# Side-chain changes in a nanobody against a hemerythrin-like protein

The target is a hemerythrin-like domain-containing protein from Desulfobulbales.

Target sequence: MKLEWNDEYSTGNDEIDEQHKRWVGLFNRLDDVLLSKEQDKMKQTRSEVLKEMFDYVEYHFKFEEDYMASIGYPDAEKHWRMHKTFRNEIYKLYRDHEEGAIILNTEIMGTIRNWLIDHILKQDTKIMVYLREKE

Starting nanobody sequence: QVQLVESGGGLVQAGGSLRLSCAASGSISSDNIRGWYRQAPGKQRELVAAILPSGRINYADSVKGRFTISRDNAKNTVYLQMNSLKPGDTAVYYCNLLLYYPYDSDMYWGQGTQVTVSS

Folding the sequences together gives this model.
Amino acid sequence: MKLEWNDEYSTGNDEIDEQHKRWVGLFNRLDDVLLSKEQDKMKQTRSEVLKEMFDYVEYHFKFEEDYMASIGYPDAEKHWRMHKTFRNEIYKLYRDHEEGAIILNTEIMGTIRNWLIDHILKQDTKIMVYLREKE
Amino acid sequence: QVQLVESGGGLVQAGGSLRLSCAASGSISSDNIRGWYRQAPGKQRELVAAILPSGRINYADSVKGRFTISRDNAKNTVYLQMNSLKPGDTAVYYCNLLLYYPYDSDMYWGQGTQVTVSS
Repeated sequence: MKLEWNDEYSTGNDEIDEQHKRWVGLFNRLDDVLLSKEQDKMKQTRSEVLKEMFDYVEYHFKFEEDYMASIGYPDAEKHWRMHKTFRNEIYKLYRDHEEGAIILNTEIMGTIRNWLIDHILKQDTKIMVYLREKE
Repeated sequence: QVQLVESGGGLVQAGGSLRLSCAASGSISSDNIRGWYRQAPGKQRELVAAILPSGRINYADSVKGRFTISRDNAKNTVYLQMNSLKPGDTAVYYCNLLLYYPYDSDMYWGQGTQVTVSS
């Protein structure tokens, strides 16, 4: 269930777009590792890619939160709360996977995919709309 | 427990100066303070000056050249020096702090300090 970058995903900010492209790339790499037929050899790699993706989500959220602070975005606290909810869900997923409480499957990957798309299309574009309208 | 304390506000005549302080309490470093924001009655809160952990500084266009933000790590405080004050600078001034943990963060605002610039 791959994501392909689409120009409608662009926020108009090159740094944010690059980070979104990296997140999409890590998601697609995790999807590849999930579908590998060499399950024993890929178990450690699957854990590493999952950690990489969640670390990158945290990096991206920190960047956006600092950016929102730097421009005085009026809804910065609301956007930060949406990030906080997603952080909590992703952290629980990571912990449960590492402890063997869940097995990654296509339903879980679909949920992650939807979070990524909604974040890009619905939340991050509002920041750039604010900047364009601030004039 | 995290506390942010703004101080240094008051009543000043146009053309005057004030220096605001935002102090972080406990073991929380002032590196986490993101800067100063202000809100006038009936308006949205707006950026005045941001200072990021990297040391990068951004000013609102309306204050460039008049206001200076700085950090003093020894006093765990971020300052806003406000010179050439105008009646349009009248507002409650707030500082903002973001703390990051592995896979989490917390956001704090101070209580605000009133700045009133008379004509």

All structures and effects on binding are computed predictions, and none has been tested by experiment.

## Trial 1: R34Y + D104E

In the starting binder, R34 in CDR1 forms a salt bridge with target D66 and rests on A69, while D104 in CDR3 pairs with target K84. The variant is predicted to perform like the start, which remains the working design.

E104 keeps the salt bridge, but Y34 has no stable partner. Framework contacts with target A69, I71 and P74 give way to CDR contacts with K62, D66 and A69, so losses and gains may cancel.

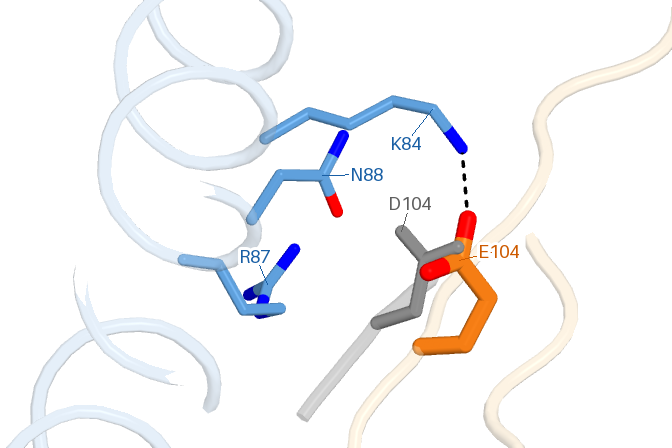
D104E, with the old side chain gray, the new one orange and target K84, R87 and N88 blue. Throughout, dashed lines are the polar contacts of just the one model drawn; some don't hold up in repeat predictions, and the text doesn't count them.

## Trial 2: S105R + D106M

In CDR3, S105 hydrogen-bonds to target W80 and R87 and, through its backbone, to K84. Binder D106 forms a salt bridge with that lysine. With these changes, predicted binding falls far below that of the working design, and both are dropped.

The variant cannot be placed reliably. Arginine may be too bulky for the serine's site, and methionine cannot form a salt bridge.

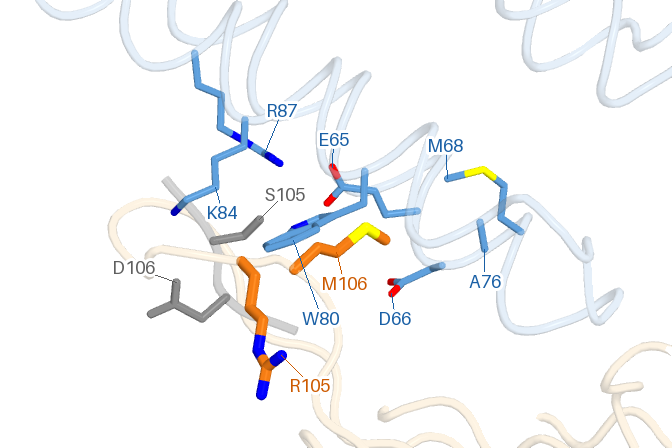
S105R + D106M overlaid on the earlier pose, near target W80, K84 and R87.

## Trial 3: S54N + D106E

S54 in CDR2 has no stable contact, and D106 pairs with target K84. The changes produce tighter predicted binding, and the variant becomes the working design.

N54 also lacks a stable partner, and E106 keeps the salt bridge. The longer acid may reach the lysine more comfortably, but the contacts do not explain the gain.

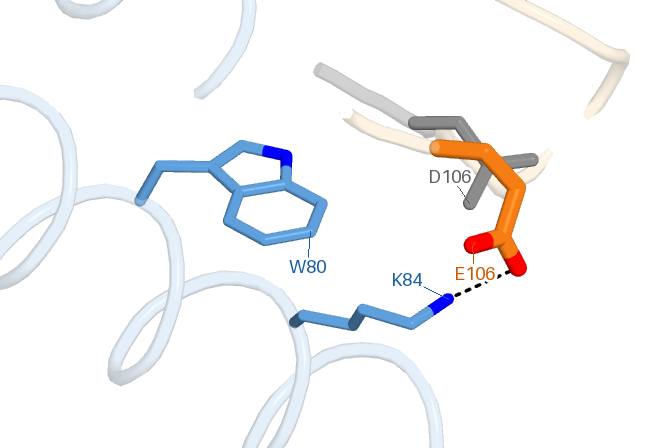
D106E beside target W80 and K84.

## Trial 4: Y103N + S105G

Y103 in CDR3 hydrogen-bonds to target K51 and D55 and lies against E58 and Y91. Binder S105 bonds to target W80, K84 and R87. The variant is predicted to underperform the working design by a wide margin and is set aside.

No dependable binding arrangement emerges. Asparagine probably lacks the tyrosine's reach, while glycine removes a hydroxyl and may loosen the loop.

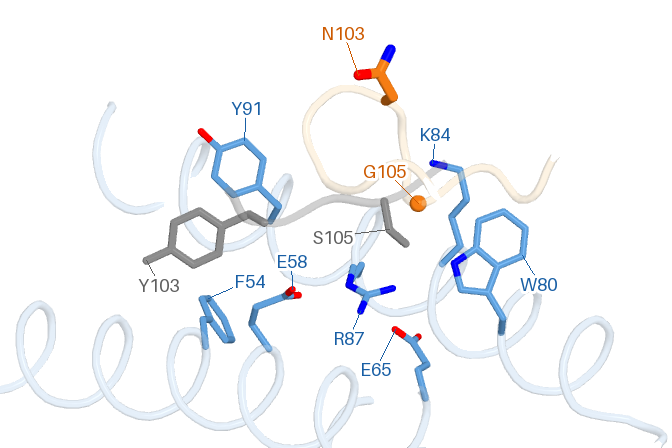
Y103N + S105G overlaid on the earlier pose, near target F54, W80, R87 and Y91.

## Trial 5: L98Y + Y100L

In CDR3, L98 rests on target W80. Binder Y100 lies against target K62 and E65, hydrogen-bonding to the latter. With these changes, the binder is expected to rank far below the working design, which stands.

The variant's placement is uncertain. Leucine cannot supply the hydrogen bond at 100, and a ring at 98 may fit poorly.

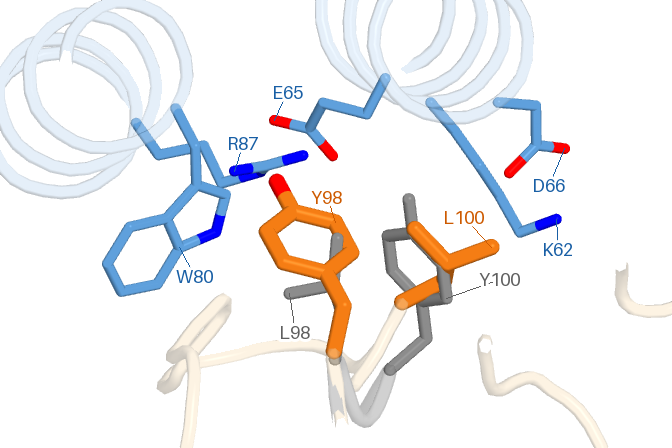
L98Y + Y100L overlaid on the earlier pose, near target K62, E65 and W80.

## Trial 6: N32S + P53S

N32 in CDR1 has no lasting contact, and P53 in CDR2 sits against target D66. The result is tighter modelled binding, and both changes enter the working design.

S32 remains unengaged, but S53 hydrogen-bonds to target D66 through side chain and backbone. Proline has neither a hydroxyl nor a backbone NH to offer this acid, which plausibly explains the gain, although N32S may contribute. Binder I33 and L52 gain packing against target E65 and A69, respectively, while binder Y100 loses its packing against E65.

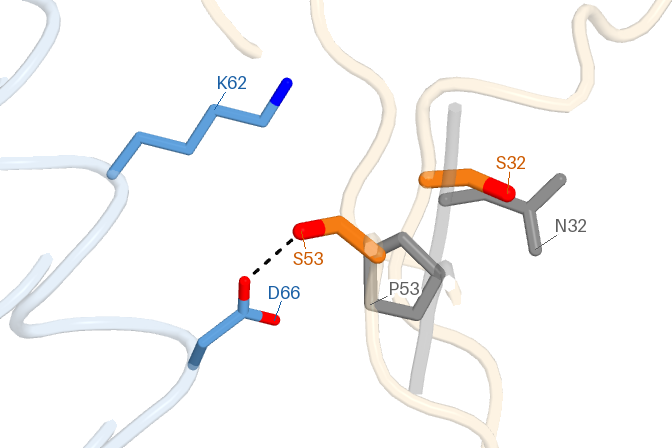
N32S + P53S with target K62 and D66.

## Trial 7: D31H + I33L

In CDR1, D31 forms a salt bridge with target K62, and I33 touches target E65 and D66. Predicted performance matches the working design, so neither change is kept.

H31 lies against the lysine and hydrogen-bonds to it, and L33 shifts to target A69. Binder L52 and N54 pick up contacts with target D66. These replacements appear to offset the lost charge pair.

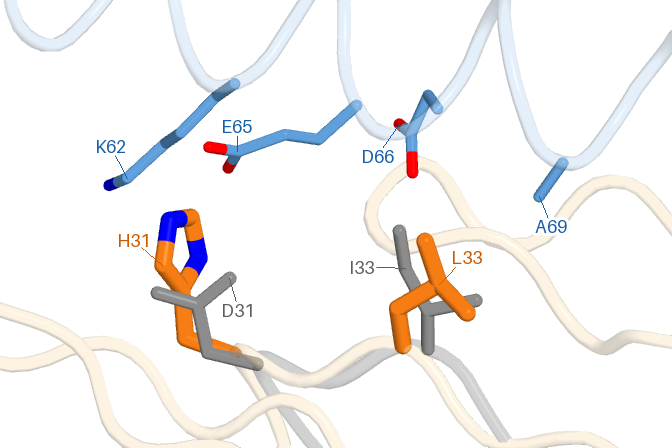
D31H + I33L with target K62, E65, D66 and A69.

## Trial 8: I33V + Y100R

I33 touches target E65 and D66, while Y100 rests on target K62 and hydrogen-bonds to E65. The variant is predicted to rank below the working design and is discarded.

V33 only grazes target D66 and A69. R100 forms salt bridges with target E65 and D66, stays against K62 and bonds to its backbone. The new charge pairs may not repay the loss of the ring and of the isoleucine's packing.

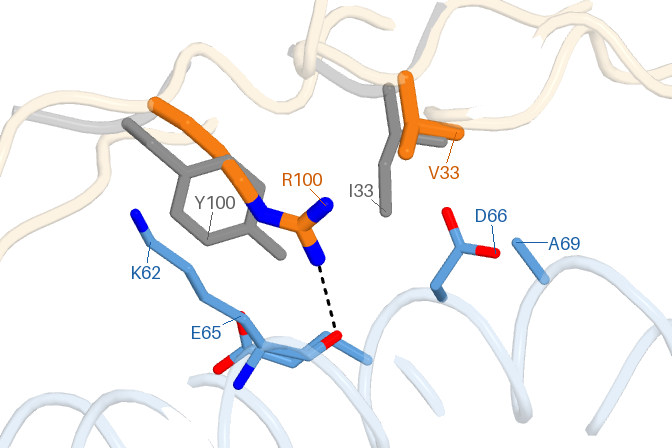
I33V + Y100R with target K62, E65, D66 and A69.

## Trial 9: Y103K + S105G

Y103 bonds to target K51 and D55 and now rests on F54, and S105 bonds to target W80, K84 and R87. The changes produce much weaker predicted binding and are dropped.

K103 lies against target Y91, G105 only brushes target W80 and K84, and binder I33 leaves target E65. The loss of hydrogen bonding at both changed positions is the likely cause.

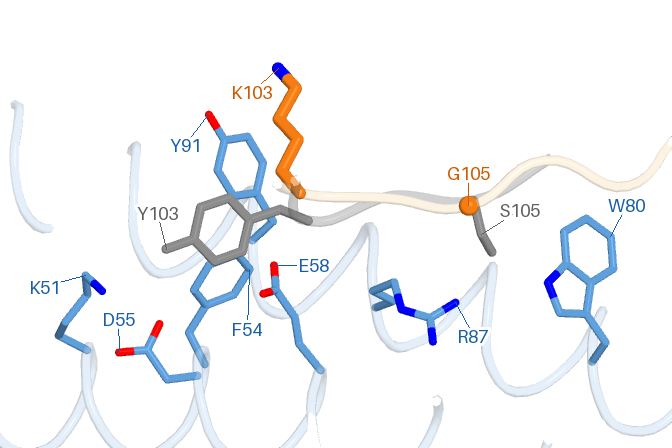
Y103K + S105G with target K51, D55, W80, R87 and Y91.

## Trial 10: S53V + Y101D

S53 bonds to target D66 through side chain and backbone, while Y101 in CDR3 has no stable partner. The variant is computed to perform like the working design, which is retained.

V53 keeps the backbone bond and nestles against target K62 and D66. D101 is unengaged, and binder I33 loses touch with target E65. This suggests that packing can substitute for the hydroxyl at 53 while the backbone bond persists.

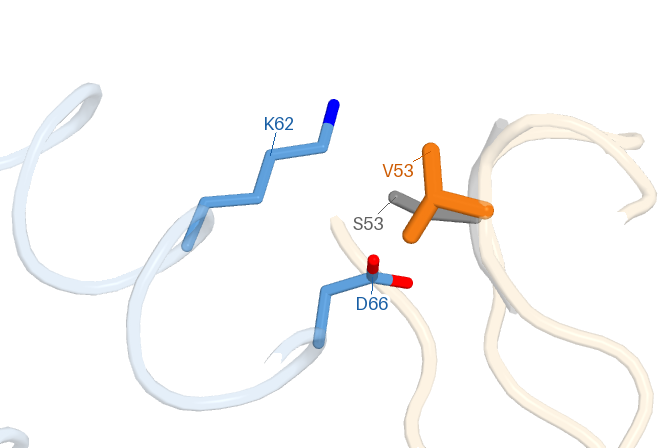
S53V beside target K62 and D66.

## Trial 11: L98W + Y101V

L98 sits against target E65 and W80, and Y101 makes no lasting contact. With these changes, the binder is expected to rank far below the working design, and neither is kept.

W98 retains the leucine's partners and adds target A76, while V101 stays free. Binder Y100 replaces I33 in packing against target E65. The contacts do not explain so large a loss, though the bulky indole may strain the fit.

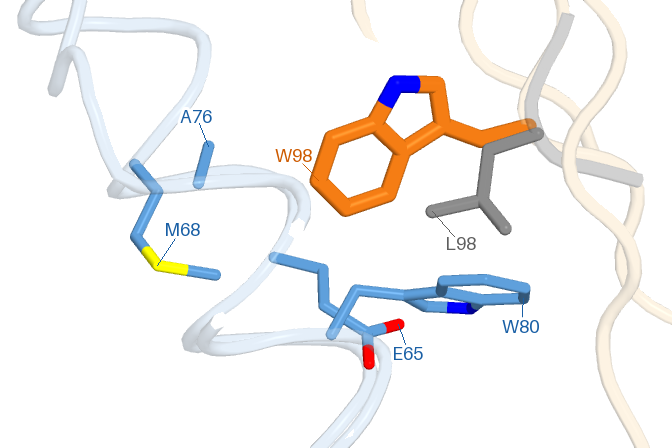
L98W with target E65, M68, A76 and W80.

## Trial 12: N58R + D104K

N58 in CDR2 rests on target S70 and hydrogen-bonds to the backbone of A69 and S70. Binder D104 pairs with target K84. Modelled binding weakens, and the working design stands.

R58 keeps the contacts with target S70 but comes close to target K134. K104 loses the salt bridge and only skims target E58 and R87, and binder S105 loses its backbone bond to target K84. Both new positive charges are probably unwelcome near target lysines.

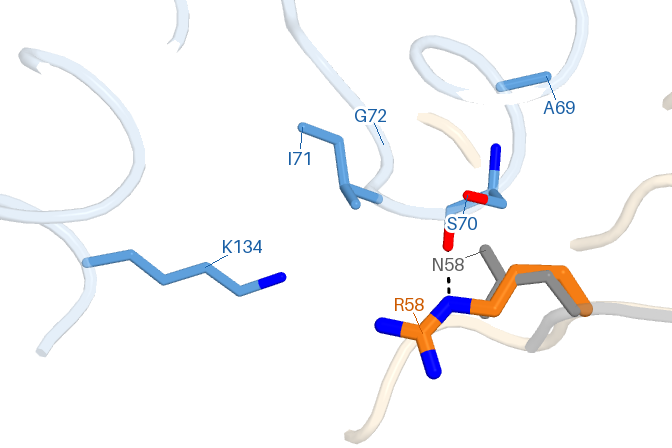
N58R with target A69, S70 and K134.

## Trial 13: Y100L + Y103D

Y100 bonds to target E65 and rests on K62, while Y103 bonds to target K51 and D55 and rests on F54. The variant is predicted to fall far short of the working design and is discarded.

L100 retains only the packing, and D103 hardly reaches target E58. Target E65 gains a hydrogen bond from binder S105 but loses contact with binder I33. The tyrosines' hydrogen bonds are probably missed, and nearby target acids may repel the aspartate.

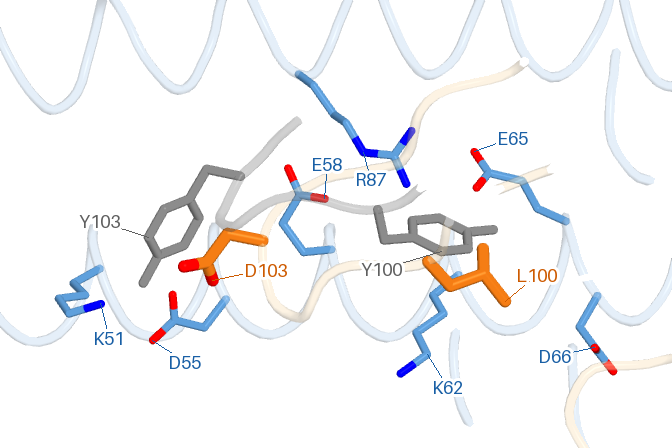
Y100L + Y103D with target D55, E58, K62 and E65.

## Trial 14: Y103W + M107T

Y103 engages target K51, F54 and D55, and M107 in CDR3 lies against target E77 and W80. With these changes, the binder is predicted to rank below the working design, so both are dropped.

W103 contacts target F54, I90 and Y91 without the tyrosine's hydrogen bonds, and T107 keeps the methionine's partners. Binder L52 and Y100 gain packing, but S105 loses its bond to target W80. Added packing apparently does not compensate for the lost polar contacts.

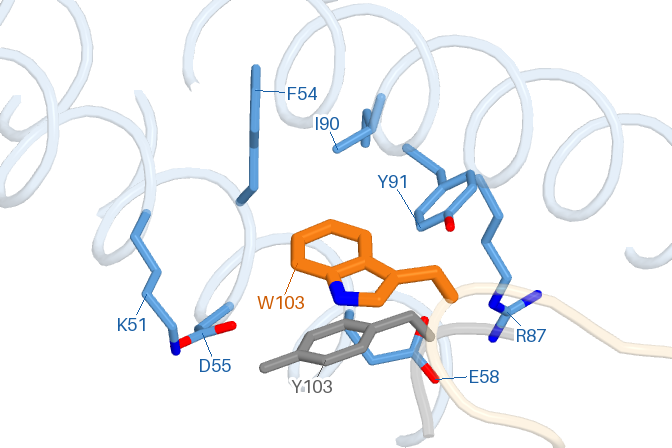
Y103W with target K51, F54, D55, I90 and Y91.

## Trial 15: L98G + Y103M

L98 touches target E65 and W80, and Y103 engages target K51, F54 and D55. The changes yield much weaker computed binding and are not kept.

The variant has no reliable placement. Glycine may leave a gap beside target W80, and methionine offers neither a ring nor a hydroxyl.

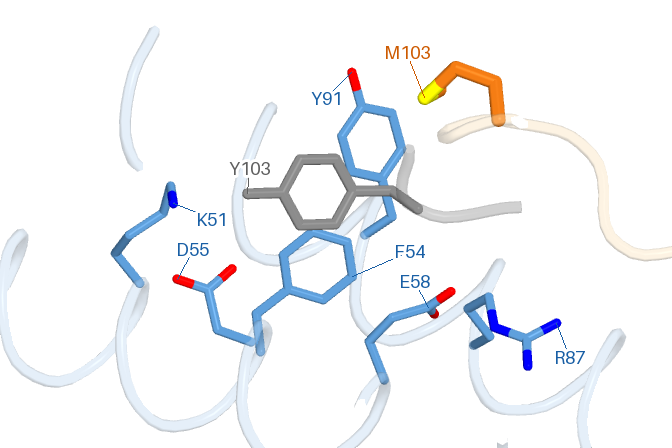
Y103M overlaid on the earlier pose, near target K51, F54 and D55.

## Trial 16: N54Y + S105R

N54 only grazes target D66, whereas S105 bonds to target W80, K84 and R87. The variant is predicted to perform far worse than the working design and is set aside.

Its position on the target is unresolved, as in trial 2. The shared S105R points to crowding at the serine's site, although neither trial isolates it.

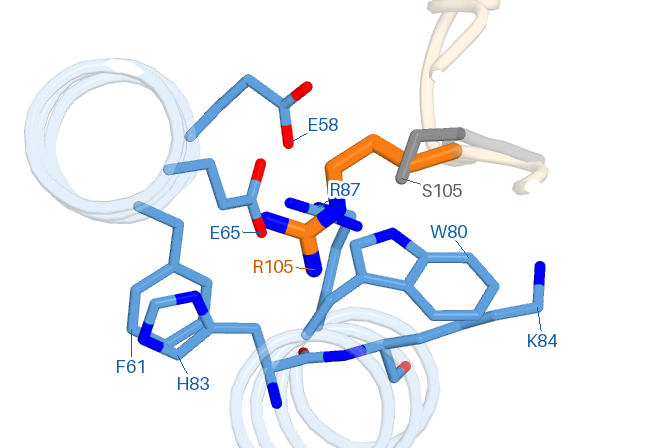
S105R overlaid on the earlier pose, near target F61, W80, H83 and R87.

## Trial 17: N58L + Y103F

N58 hydrogen-bonds to the target backbone at A69 and S70, and Y103 bonds to target K51 and D55 while resting on F54. With these changes, the expected rank is far below the working design, which is retained.

L58 touches target S70, and F103 touches target F54 and Y91, but neither side chain can hydrogen-bond. Binder I33 and L52 also lose packing. Because side-chain sizes change little, the missing polar groups are the likely cause.

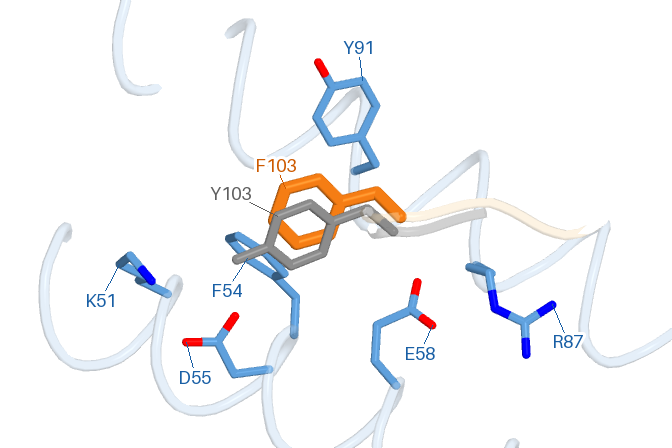
Y103F with target K51, F54, D55 and Y91.

## Trial 18: S53D + Y103W

S53 hydrogen-bonds to target D66, and Y103 engages target K51, F54 and D55. The changes produce weaker predicted binding and are dropped.

D53 keeps only the backbone bond and places an acid beside an acid. W103 lies against target F54, D55 and Y91 and makes a backbone bond to E58. Charge repulsion and loss of the tyrosine hydroxyl may both contribute.

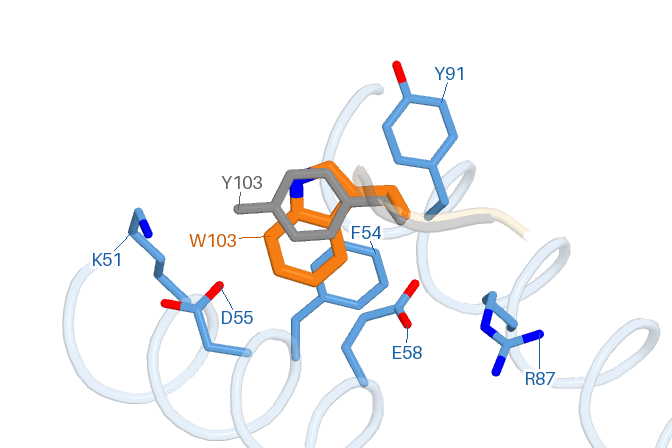
Y103W with target F54, D55, E58 and Y91.

## The final design and what the predictions favor

The best design comes from trial 6 and carries N32S + P53S + S54N + D106E. It is predicted to bind far better than the start, with a confidently modelled interface.

Final sequence: QVQLVESGGGLVQAGGSLRLSCAASGSISSDSIRGWYRQAPGKQRELVAAILSNGRINYADSVKGRFTISRDNAKNTVYLQMNSLKPGDTAVYYCNLLLYYPYDSEMYWGQGTQVTVSS

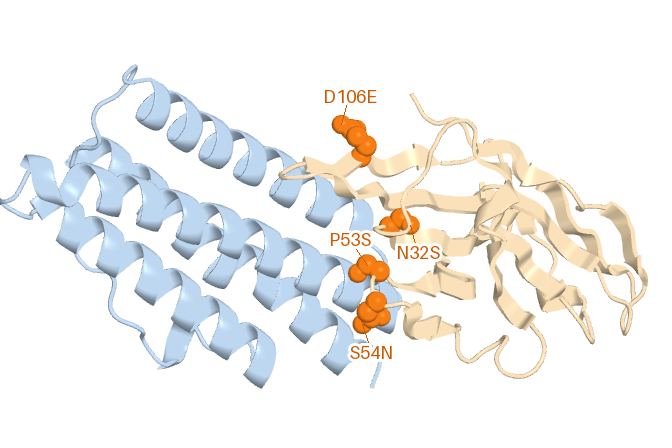
The final complex, with the target pale blue, the binder pale orange and side chains that differ from the start as orange spheres.

Because every trial pairs changes, preferences at single positions are inferences. CDR3 carries most of the modelled interface. There the predictions favor tyrosine at 103, bonding to target K51 and D55, and at 100, bonding to target E65. They also favor a small hydroxyl-bearing side chain at 105, beside target W80 and R87, and a medium aliphatic one at 98. Acids at 104 and 106 suit target K84, while binder M107 and framework W109 cover target E77.

In CDR2, the predictions favor a residue at 53 whose backbone can bond to target D66, such as serine or valine, and asparagine at 58 for the target backbone at A69 and S70. CDR1 appears more tolerant, with either aspartate or histidine at 31 engaging target K62.

The predictions disfavor replacing Y100 or Y103, even with another aromatic at 103, and placing glycine or bulky residues at 98 or 105. They also argue against like charges across the interface, whether a base at 58 or 104 or an acid at 53.